The target is a DUF465 domain-containing protein.

Target sequence: MTAVRPSAHRIGPPVMLDDATIVRRREALEHEYGTLHDLIVKRNGIGLNPQERIALRKLEALDYLEGE

Starting antibody Fv, numbered sequentially along its heavy (H:) and light (L:) chains: VH: EVQLVQSGAEVKKPGSSVKVSCKASGYTFTRRYIHWVRQAPGQGLEWIGEISPRKGKAKYNQKFKDRATLTVDKSTSTAYMELSSLRSEDTAVYYCARAGHSNRPLILAVWGQGTLVTVSS VL: DIQMTQSPSSVSASVGDRVTITCKASQSIQDFLAWYQQKPGKSPKLLIYKASNLESGVPSRFSDSGSGTDFTLTISSLQPEDFATYFCQQGYSLPLTFGGGTKVEIK

Backbone model:
Amino acid sequence: MTAVRPSAHRIGPPVMLDDATIVRRREALEHEYGTLHDLIVKRNGIGLNPQERIALRKLEALDYLEGE
Amino acid sequence: EVQLVQSGAEVKKPGSSVKVSCKASGYTFTRRYIHWVRQAPGQGLEWIGEISPRKGKAKYNQKFKDRATLTVDKSTSTAYMELSSLRSEDTAVYYCARAGHSNRPLILAVWGQGTLVTVSS
Amino acid sequence: DIQMTQSPSSVSASVGDRVTITCKASQSIQDFLAWYQQKPGKSPKLLIYKASNLESGVPSRFSDSGSGTDFTLTISSLQPEDFATYFCQQGYSLPLTFGGGTKVEIK
């Protein structure tokens, strides 16, 4: 039995990264793991290891910060 | 506001090649994959391949792997599809398309207007 | 490759009719299915994706159901602008694959 906290809307402040930092972080992740697109396709197929799952979440967060 | 505008219709002879352009506007070109899909007259849709504009890396439907080449020009926000060794069964409307959201890269929300390629002797 | 089997291939219907189109995947695609509408001489237009997410500007008379392998597109009350060909598409794995299409025609 779990209680869902009602009416909680937004928690914590937005992440404040500049554009250059977003680009550098994306490039580093993509160099090592591939694009978000690649990771989504791999997840649907053979699956992701723990590091790849973390990379996928980080790339999604970077997309959110860029207004995706 | 997001648009994909393709090059005009082409008439080709068997054995030749065609290169179709797809100019993107209204968004950051490098942030979304471009897909290519064709439709023969009166028939269904067939996926040719996709390309990452940021990486310039393409993946192809195995049916087209030996004859199709996908490229991009980041400076003009334009994607290209080239199909070589044309046959009459390659007569079709060729579309470029883009995902509407990066976390759904395989769902095609924005489509170009299509380019009719007719292959006849 | 995942085959998408769409039926019927055509439907003759009148304005106000309820139209149902089915799409079956050869293996589970979870909910990664999209429906497209195509009018003659035009490019396909995305209607619905990921089961029941209407694309912006798509009328609420369009709905879909299903998950896994069996999917249905429903037009609850057919309008004159709905006479078109409809395609399903799996967005689960490469290569992308489409159903054969269903042409909805005026009776």

All structures and binding changes here were predicted by computation, and none was checked by experiment.

## Design 1: H:Leu106→Val

The H:Leu106→Val variant was predicted to engage the target far less strongly than the starting design did. The leucine, in CDR-H3, had rested against target Val41. With valine, no reliable binding position emerged, perhaps because the shorter side chain could not reach that hydrophobic partner.

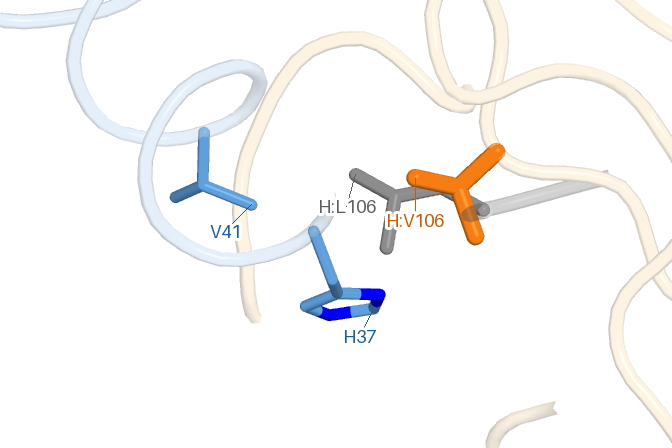
H:Leu106→Val overlaid on the earlier pose near target His37 and Val41, with the old side chain gray, the new one orange and target residues blue. Only one of the repeated predictions is pictured each time, with dashes for its possible hydrogen bonds; some don't hold up in repeat predictions, and the text doesn't count them.

## Design 2: H:Arg54→Lys

When introduced into the starting binder, H:Arg54→Lys greatly improved predicted binding. The CDR-H2 arginine had formed a salt bridge with target Glu30 but sat near the positive target Arg26. Lysine avoided that pairing and bridged both target Glu27 and Glu30. This apparently outweighed H:Lys55 losing its contacts and H:Arg31 approaching target Arg26. Design 2 became the running best.

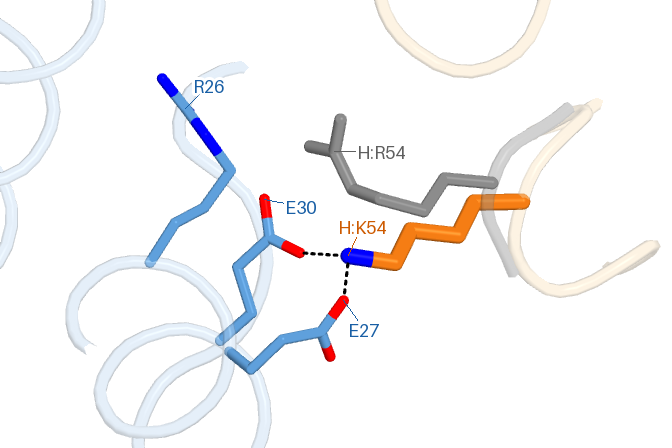
H:Arg54→Lys with target Arg26, Glu27 and Glu30.

## Design 3: H:Tyr33→Ser + H:Pro105→Trp + L:Tyr92→Gln

Taken together, these swaps appeared to strongly disfavor binding in the predictions. H:Tyr33 had hydrogen-bonded to the target, H:Pro105 had nestled against target His37 and Ile40, and L:Tyr92 had held target Asn44. The variant had no dependable pose, and the loss could not be assigned to one swap.

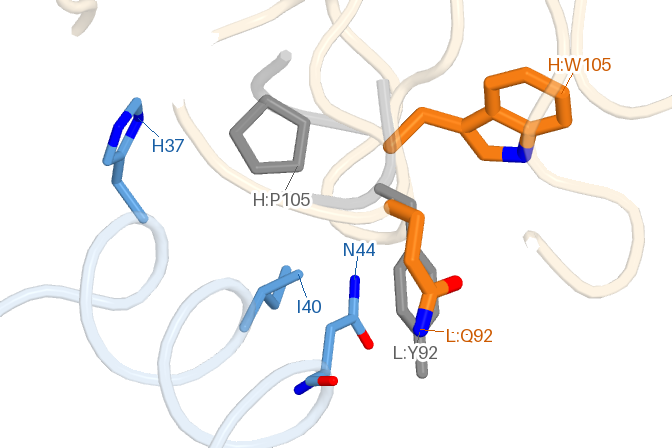
H:Pro105→Trp + L:Tyr92→Gln overlaid on the earlier pose, with target His37, Ile40 and Asn44.

## Design 4: H:Lys54→Arg + H:Ser102→Pro + L:Tyr92→Ile

Once the binder took on these swaps, its predicted engagement was enhanced. The pose shifted, and the restored arginine bridged target Glu30 while lying against target Arg26. H:Pro102 gave up serine's hydrogen bond to target Asp63 and only grazed target Ile40. In CDR-L3, isoleucine traded hydrogen bonds with target Asn44 for packing against both that residue and target Gly45.

Elsewhere, H:Lys55 regained target Glu30 and Thr35, H:Asn103 bonded to target Arg43, and L:Leu94 left target Val41. The new fit may explain the gain, though no swap could be credited alone. All three were carried forward in the new running best.

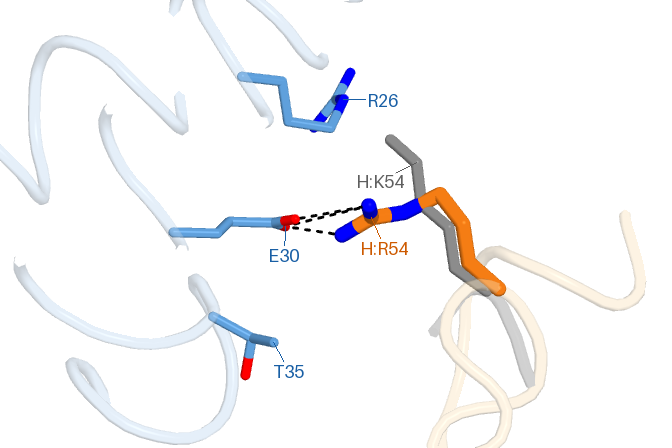
H:Lys54→Arg with target Arg26, Glu30 and Thr35, the old binder overlaid on the new pose.

## Design 5: H:Arg54→Leu

Introducing H:Arg54→Leu into Design 4 brought a decline in predicted binding. Leucine lay against target Glu27 and Glu30 but had no charge to offer them. Both arginine's salt bridge to target Glu30 and that of H:Lys55 disappeared, suggesting that packing was a poor substitute on this acidic patch.

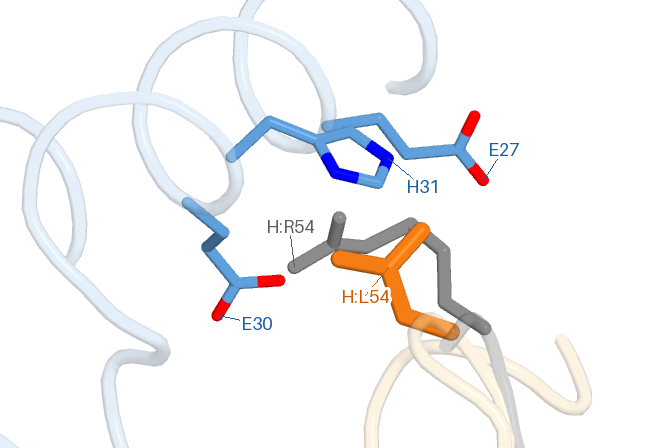
H:Arg54→Leu with target Glu27, Glu30 and His31, the old binder overlaid on the new pose.

## Design 6: H:Arg31→Gln + H:Asn103→Ile + H:Pro105→Tyr

As a result of these swaps, predicted affinity fell sharply. H:Arg31 had touched target Glu68, H:Asn103 had bonded to target Arg43 and Asn44, and H:Pro105 had fitted against target His37, Ile40 and Val41. No trustworthy pose remained, so lost polar bonding and crowding by tyrosine were only possible explanations.

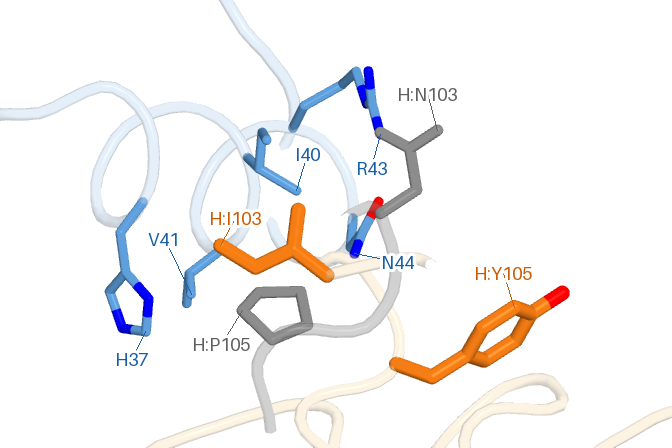
H:Asn103→Ile + H:Pro105→Tyr overlaid on the earlier pose, with target His37, Ile40, Val41, Arg43 and Asn44.

## Design 7: H:Glu50→Leu + L:Phe32→Leu + L:Ile92→Tyr

This variant was predicted to engage the target far less strongly than the running best did. H:Glu50 had hydrogen-bonded to target His37, which a leucine side chain cannot do, and both light-chain residues had pressed against target Asn44. The complex could not be modelled with confidence, and the three effects could not be separated.

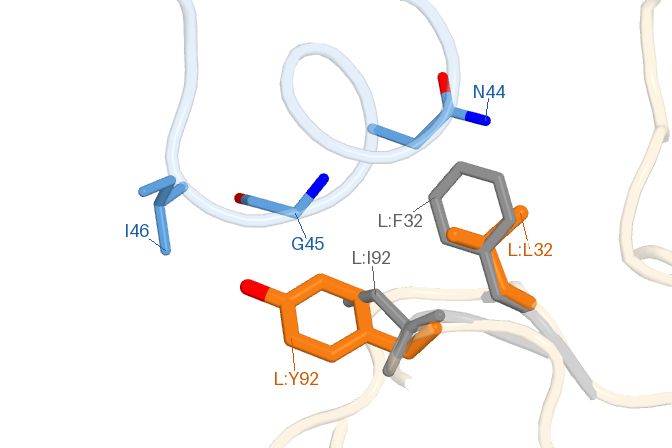
L:Ile92→Tyr + L:Phe32→Leu overlaid on the earlier pose, with target Asn44, Gly45 and Ile46.

## Design 8: H:Pro105→Asn

When introduced into the running best, H:Pro105→Asn severely impaired predicted binding. Asparagine bonded to target Asn44 but abandoned proline's packing against target His37, Ile40 and Val41, and H:Asn103 lost its hydrogen bonds. New contacts, including a salt bridge from H:Arg32 to target Glu68, did not compensate. Proline's rigid, nonpolar ring probably both suited this surface and shaped the loop.

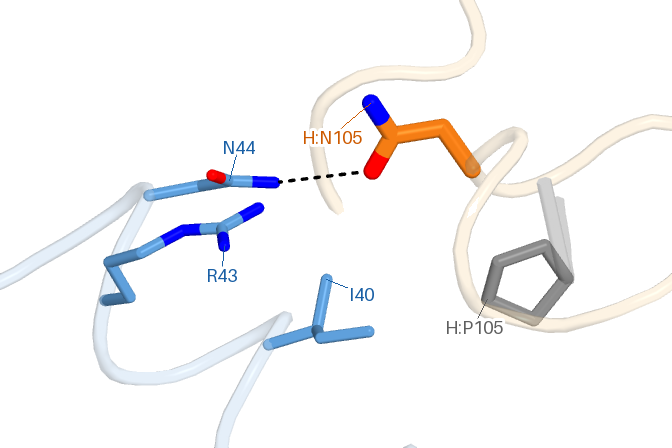
H:Pro105→Asn with target Ile40, Arg43 and Asn44, the old binder overlaid on the new pose.

## Design 9: H:Arg31→Tyr + H:Lys59→Asn + L:Gln30→Leu

As a group, these swaps appeared to heavily disfavor modelled binding. Tyrosine kept arginine's contact with target Glu68. However, H:Lys59's salt bridge to target Asp38 and L:Gln30's hydrogen bond to the backbone of target Asn44 both dwindled to glancing contacts. Either polar loss could have mattered.

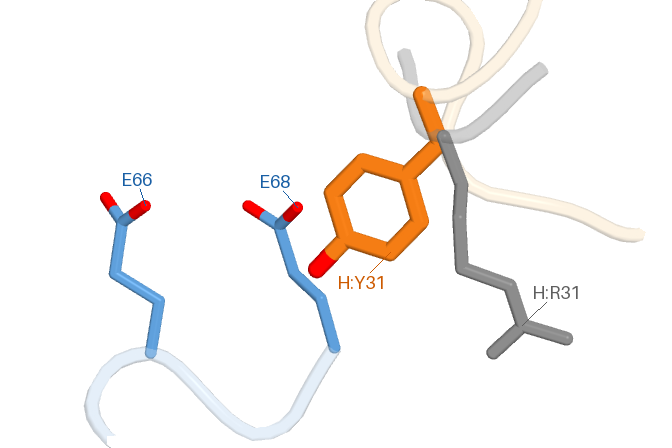
H:Arg31→Tyr with target Glu66 and Glu68.

## Design 10: H:Thr30→Asn + H:Arg54→Glu + H:Lys59→Asn

With these swaps in place, the binder's engagement was expected to be impaired. Position H:30 made no lasting contact before or after. H:Glu54 lost the bridge to target Glu30 and put a negative charge near target Glu27, while H:Asn59 lost the bridge to target Asp38. Poorer charge matching was the likely cause.

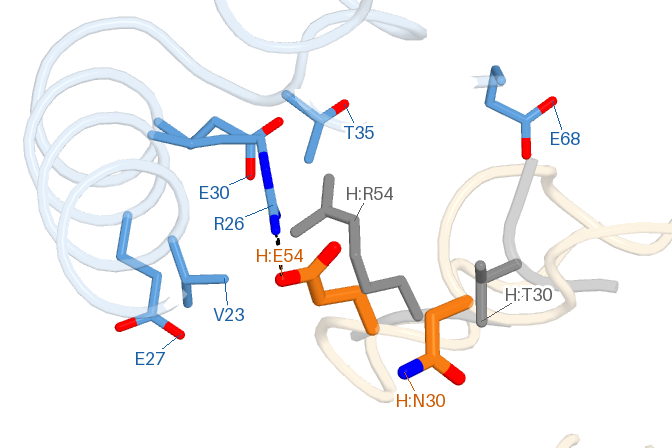
H:Arg54→Glu + H:Thr30→Asn with target Val23, Arg26, Glu27, Glu30, Thr35 and Glu68.

## Design 11: H:Tyr33→Arg

Introducing H:Tyr33→Arg produced a steep decline in predicted binding. This CDR-H1 tyrosine had hydrogen-bonded to target Thr35 and leaned on target His37. Arginine yielded no convincing pose, suggesting that a flexible, charged side chain could not stand in for the flat ring.

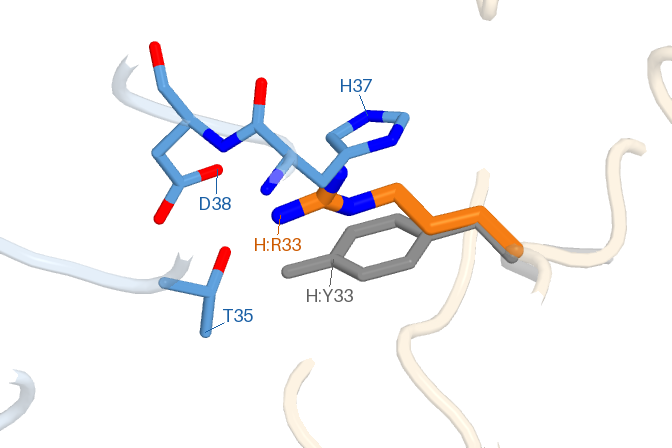
H:Tyr33→Arg overlaid on the earlier pose, with target Thr35, His37 and Asp38.

## Design 12: H:Pro102→Ser + H:Asn103→Asp + H:Pro105→Asn

As a result of these CDR-H3 swaps, computed affinity decreased greatly. H:Ser102, like the proline before it, only brushed the target. H:Asp103 lost the bonds to target Arg43 and Asn44, and H:Asn105 contacted target His37 and Ile40 but no longer Val41. L:Gln30 also lost its hydrogen bond. Removing both prolines may have loosened the loop, although H:Pro105→Asn alone had already been very costly.

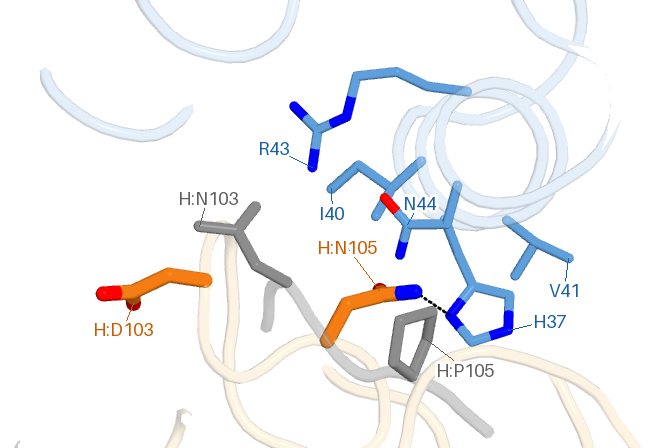
H:Pro105→Asn + H:Asn103→Asp with target His37, Ile40, Val41, Arg43 and Asn44.

## Design 13: H:Arg54→Tyr

The H:Arg54→Tyr variant was predicted to engage the target less strongly than the running best did. Tyrosine hydrogen-bonded to target Glu27, but the salt bridges to target Glu30 vanished, as did H:Asn103's hydrogen bonds. As with leucine, a neutral residue seemed unable to replace the positive charge.

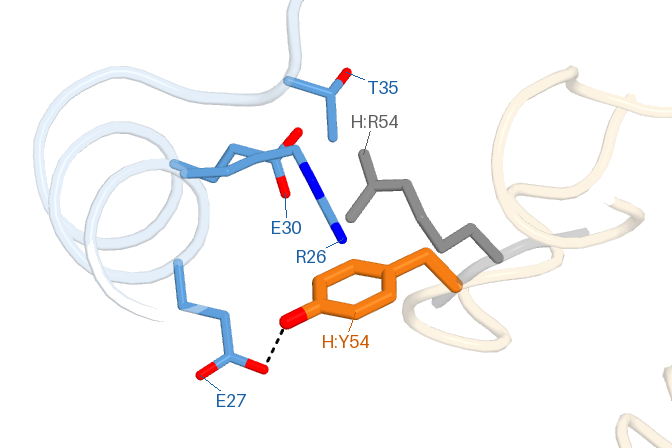
H:Arg54→Tyr with target Arg26, Glu27, Glu30 and Thr35.

## Design 14: H:Tyr33→Lys

When placed in this binder, H:Tyr33→Lys badly impaired predicted binding. Lysine found no stable partner where tyrosine had held target Thr35 and His37. The binder shifted, and H:Glu50 lost its hold on target His37, which H:Leu106 now touched. Echoing the arginine result, this suggested that the ring helped seat the binder.

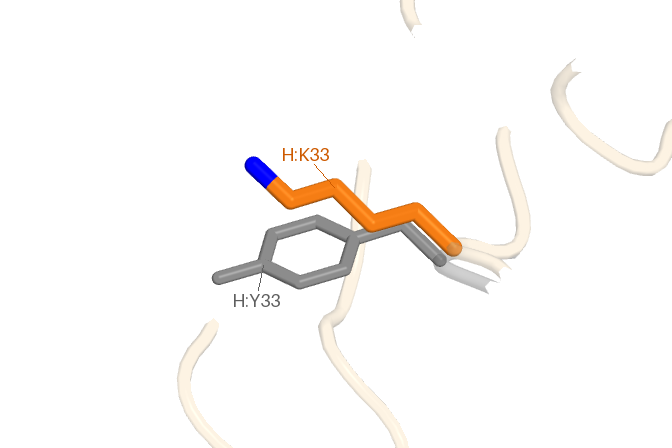
H:Tyr33→Lys, the old binder overlaid on the new pose, with no target residue near enough to draw.

## Design 15: H:Tyr33→His

Taken on its own, H:Tyr33→His appeared to disfavor modelled binding. Histidine stayed against target His37 and hydrogen-bonded to it, but the bond to target Thr35 was gone, along with H:Glu50's packing on target His37. The penalty was smaller than with arginine or lysine, plausibly because an aromatic ring remained.

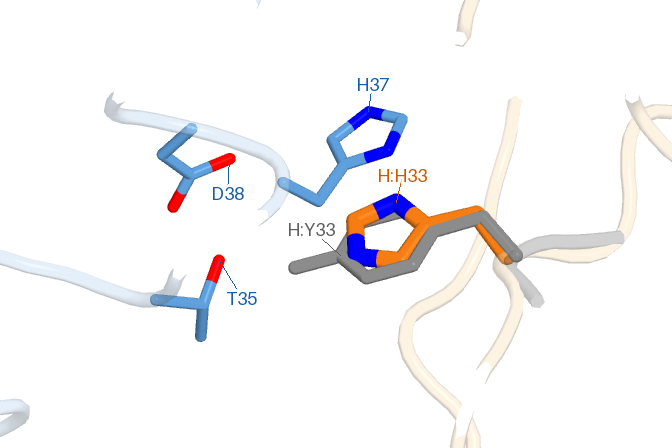
H:Tyr33→His with target Thr35, His37 and Asp38.

## Design 16: L:Ile92→Leu

When the binder took on L:Ile92→Leu, its predicted engagement was roughly preserved. Leucine still lay against target Asn44, though the contact with target Gly45 and H:Asn103's bond to target Arg43 dropped away. A similar hydrophobic side chain seemed sufficient here. With no clear gain, the running best kept isoleucine.

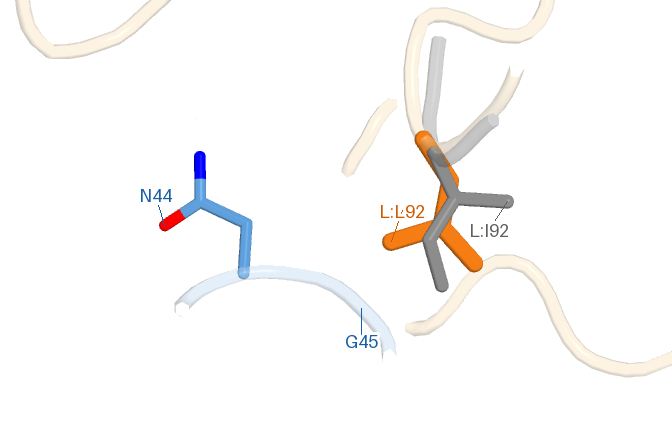
L:Ile92→Leu with target Asn44 and Gly45.

## Design 17: L:Phe32→Tyr

Introducing L:Phe32→Tyr led to a decline in predicted binding. The CDR-L1 ring stayed against target Asn44 and gained a hydrogen bond to it. Meanwhile, H:Asn103 lost its bonds to target Arg43 and Asn44, and H:Pro105 left target Val41. The added hydroxyl may have nudged CDR-H3 out of place.

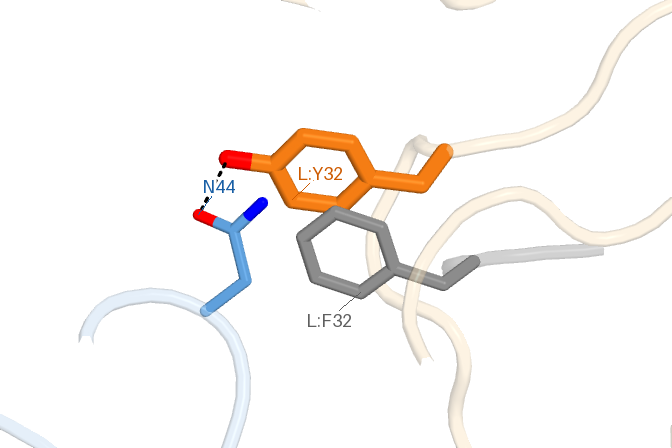
L:Phe32→Tyr with target Asn44.

## Design 18: H:Leu106→Ile

As a result of H:Leu106→Ile, predicted affinity dropped steeply. Leucine had met target Val41, whereas its isomer gave no reliable pose. Isoleucine and valine both branch next to the backbone, so their shared outcome pointed to shape more than to size or hydrophobicity.

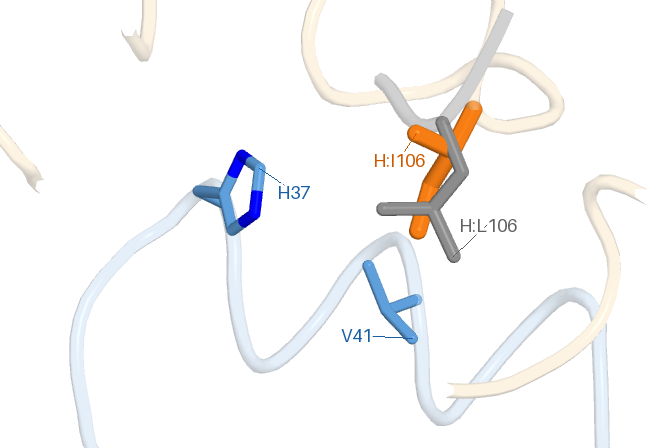
H:Leu106→Ile overlaid on the earlier pose, with target His37 and Val41.

## The overall best

Design 4 finished on top, with far better predicted binding than the start and a moderately confident modelled interface. Because H:54 had returned to arginine, its net changes were H:Ser102→Pro + L:Tyr92→Ile.

Final sequence: VH: EVQLVQSGAEVKKPGSSVKVSCKASGYTFTRRYIHWVRQAPGQGLEWIGEISPRKGKAKYNQKFKDRATLTVDKSTSTAYMELSSLRSEDTAVYYCARAGHPNRPLILAVWGQGTLVTVSS VL: DIQMTQSPSSVSASVGDRVTITCKASQSIQDFLAWYQQKPGKSPKLLIYKASNLESGVPSRFSDSGSGTDFTLTISSLQPEDFATYFCQQGISLPLTFGGGTKVEIK

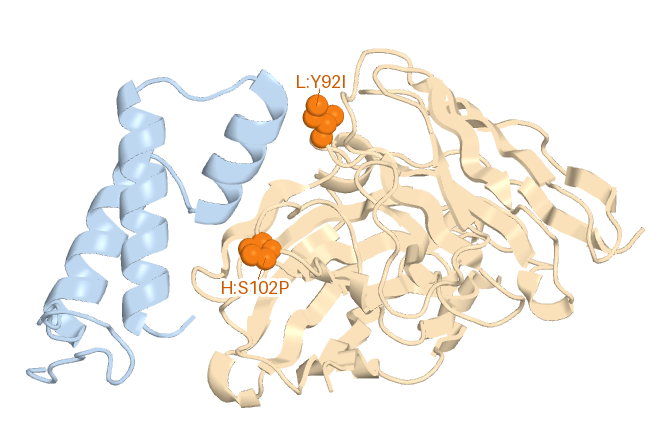
The whole final complex, with the target pale blue, the binder pale orange and side chains that differ from the start as orange spheres.

## What this target wants

The predictions favored a close fit around target His37, Ile40 and Val41, with a compact proline at H:105, leucine at H:106 and an aromatic ring at H:33, preferably tyrosine. H:Glu50 added a hydrogen bond there, though it was never changed alone.

Facing the target's acidic residues, they favored positive charge at H:54, accompanied by salt bridges from H:Lys55 to target Glu30 and from H:Lys59 to target Asp38. Lysine beat arginine at H:54 in their only direct comparison, but was not tried alongside the final swaps.

Around target Asn44, they favored phenylalanine at L:32 and either isoleucine or leucine at L:92, with H:Asn103 and L:Gln30 supplying hydrogen bonds.

The predictions argued against valine or isoleucine at H:106, long positive side chains at H:33, asparagine at H:105 and neutral residues at H:54. Bulky aromatics at H:105 and glutamate at H:54 also fared poorly, though they appeared only in combinations. A new hydrogen bond repeatedly failed to pay off when it came at the expense of existing contacts.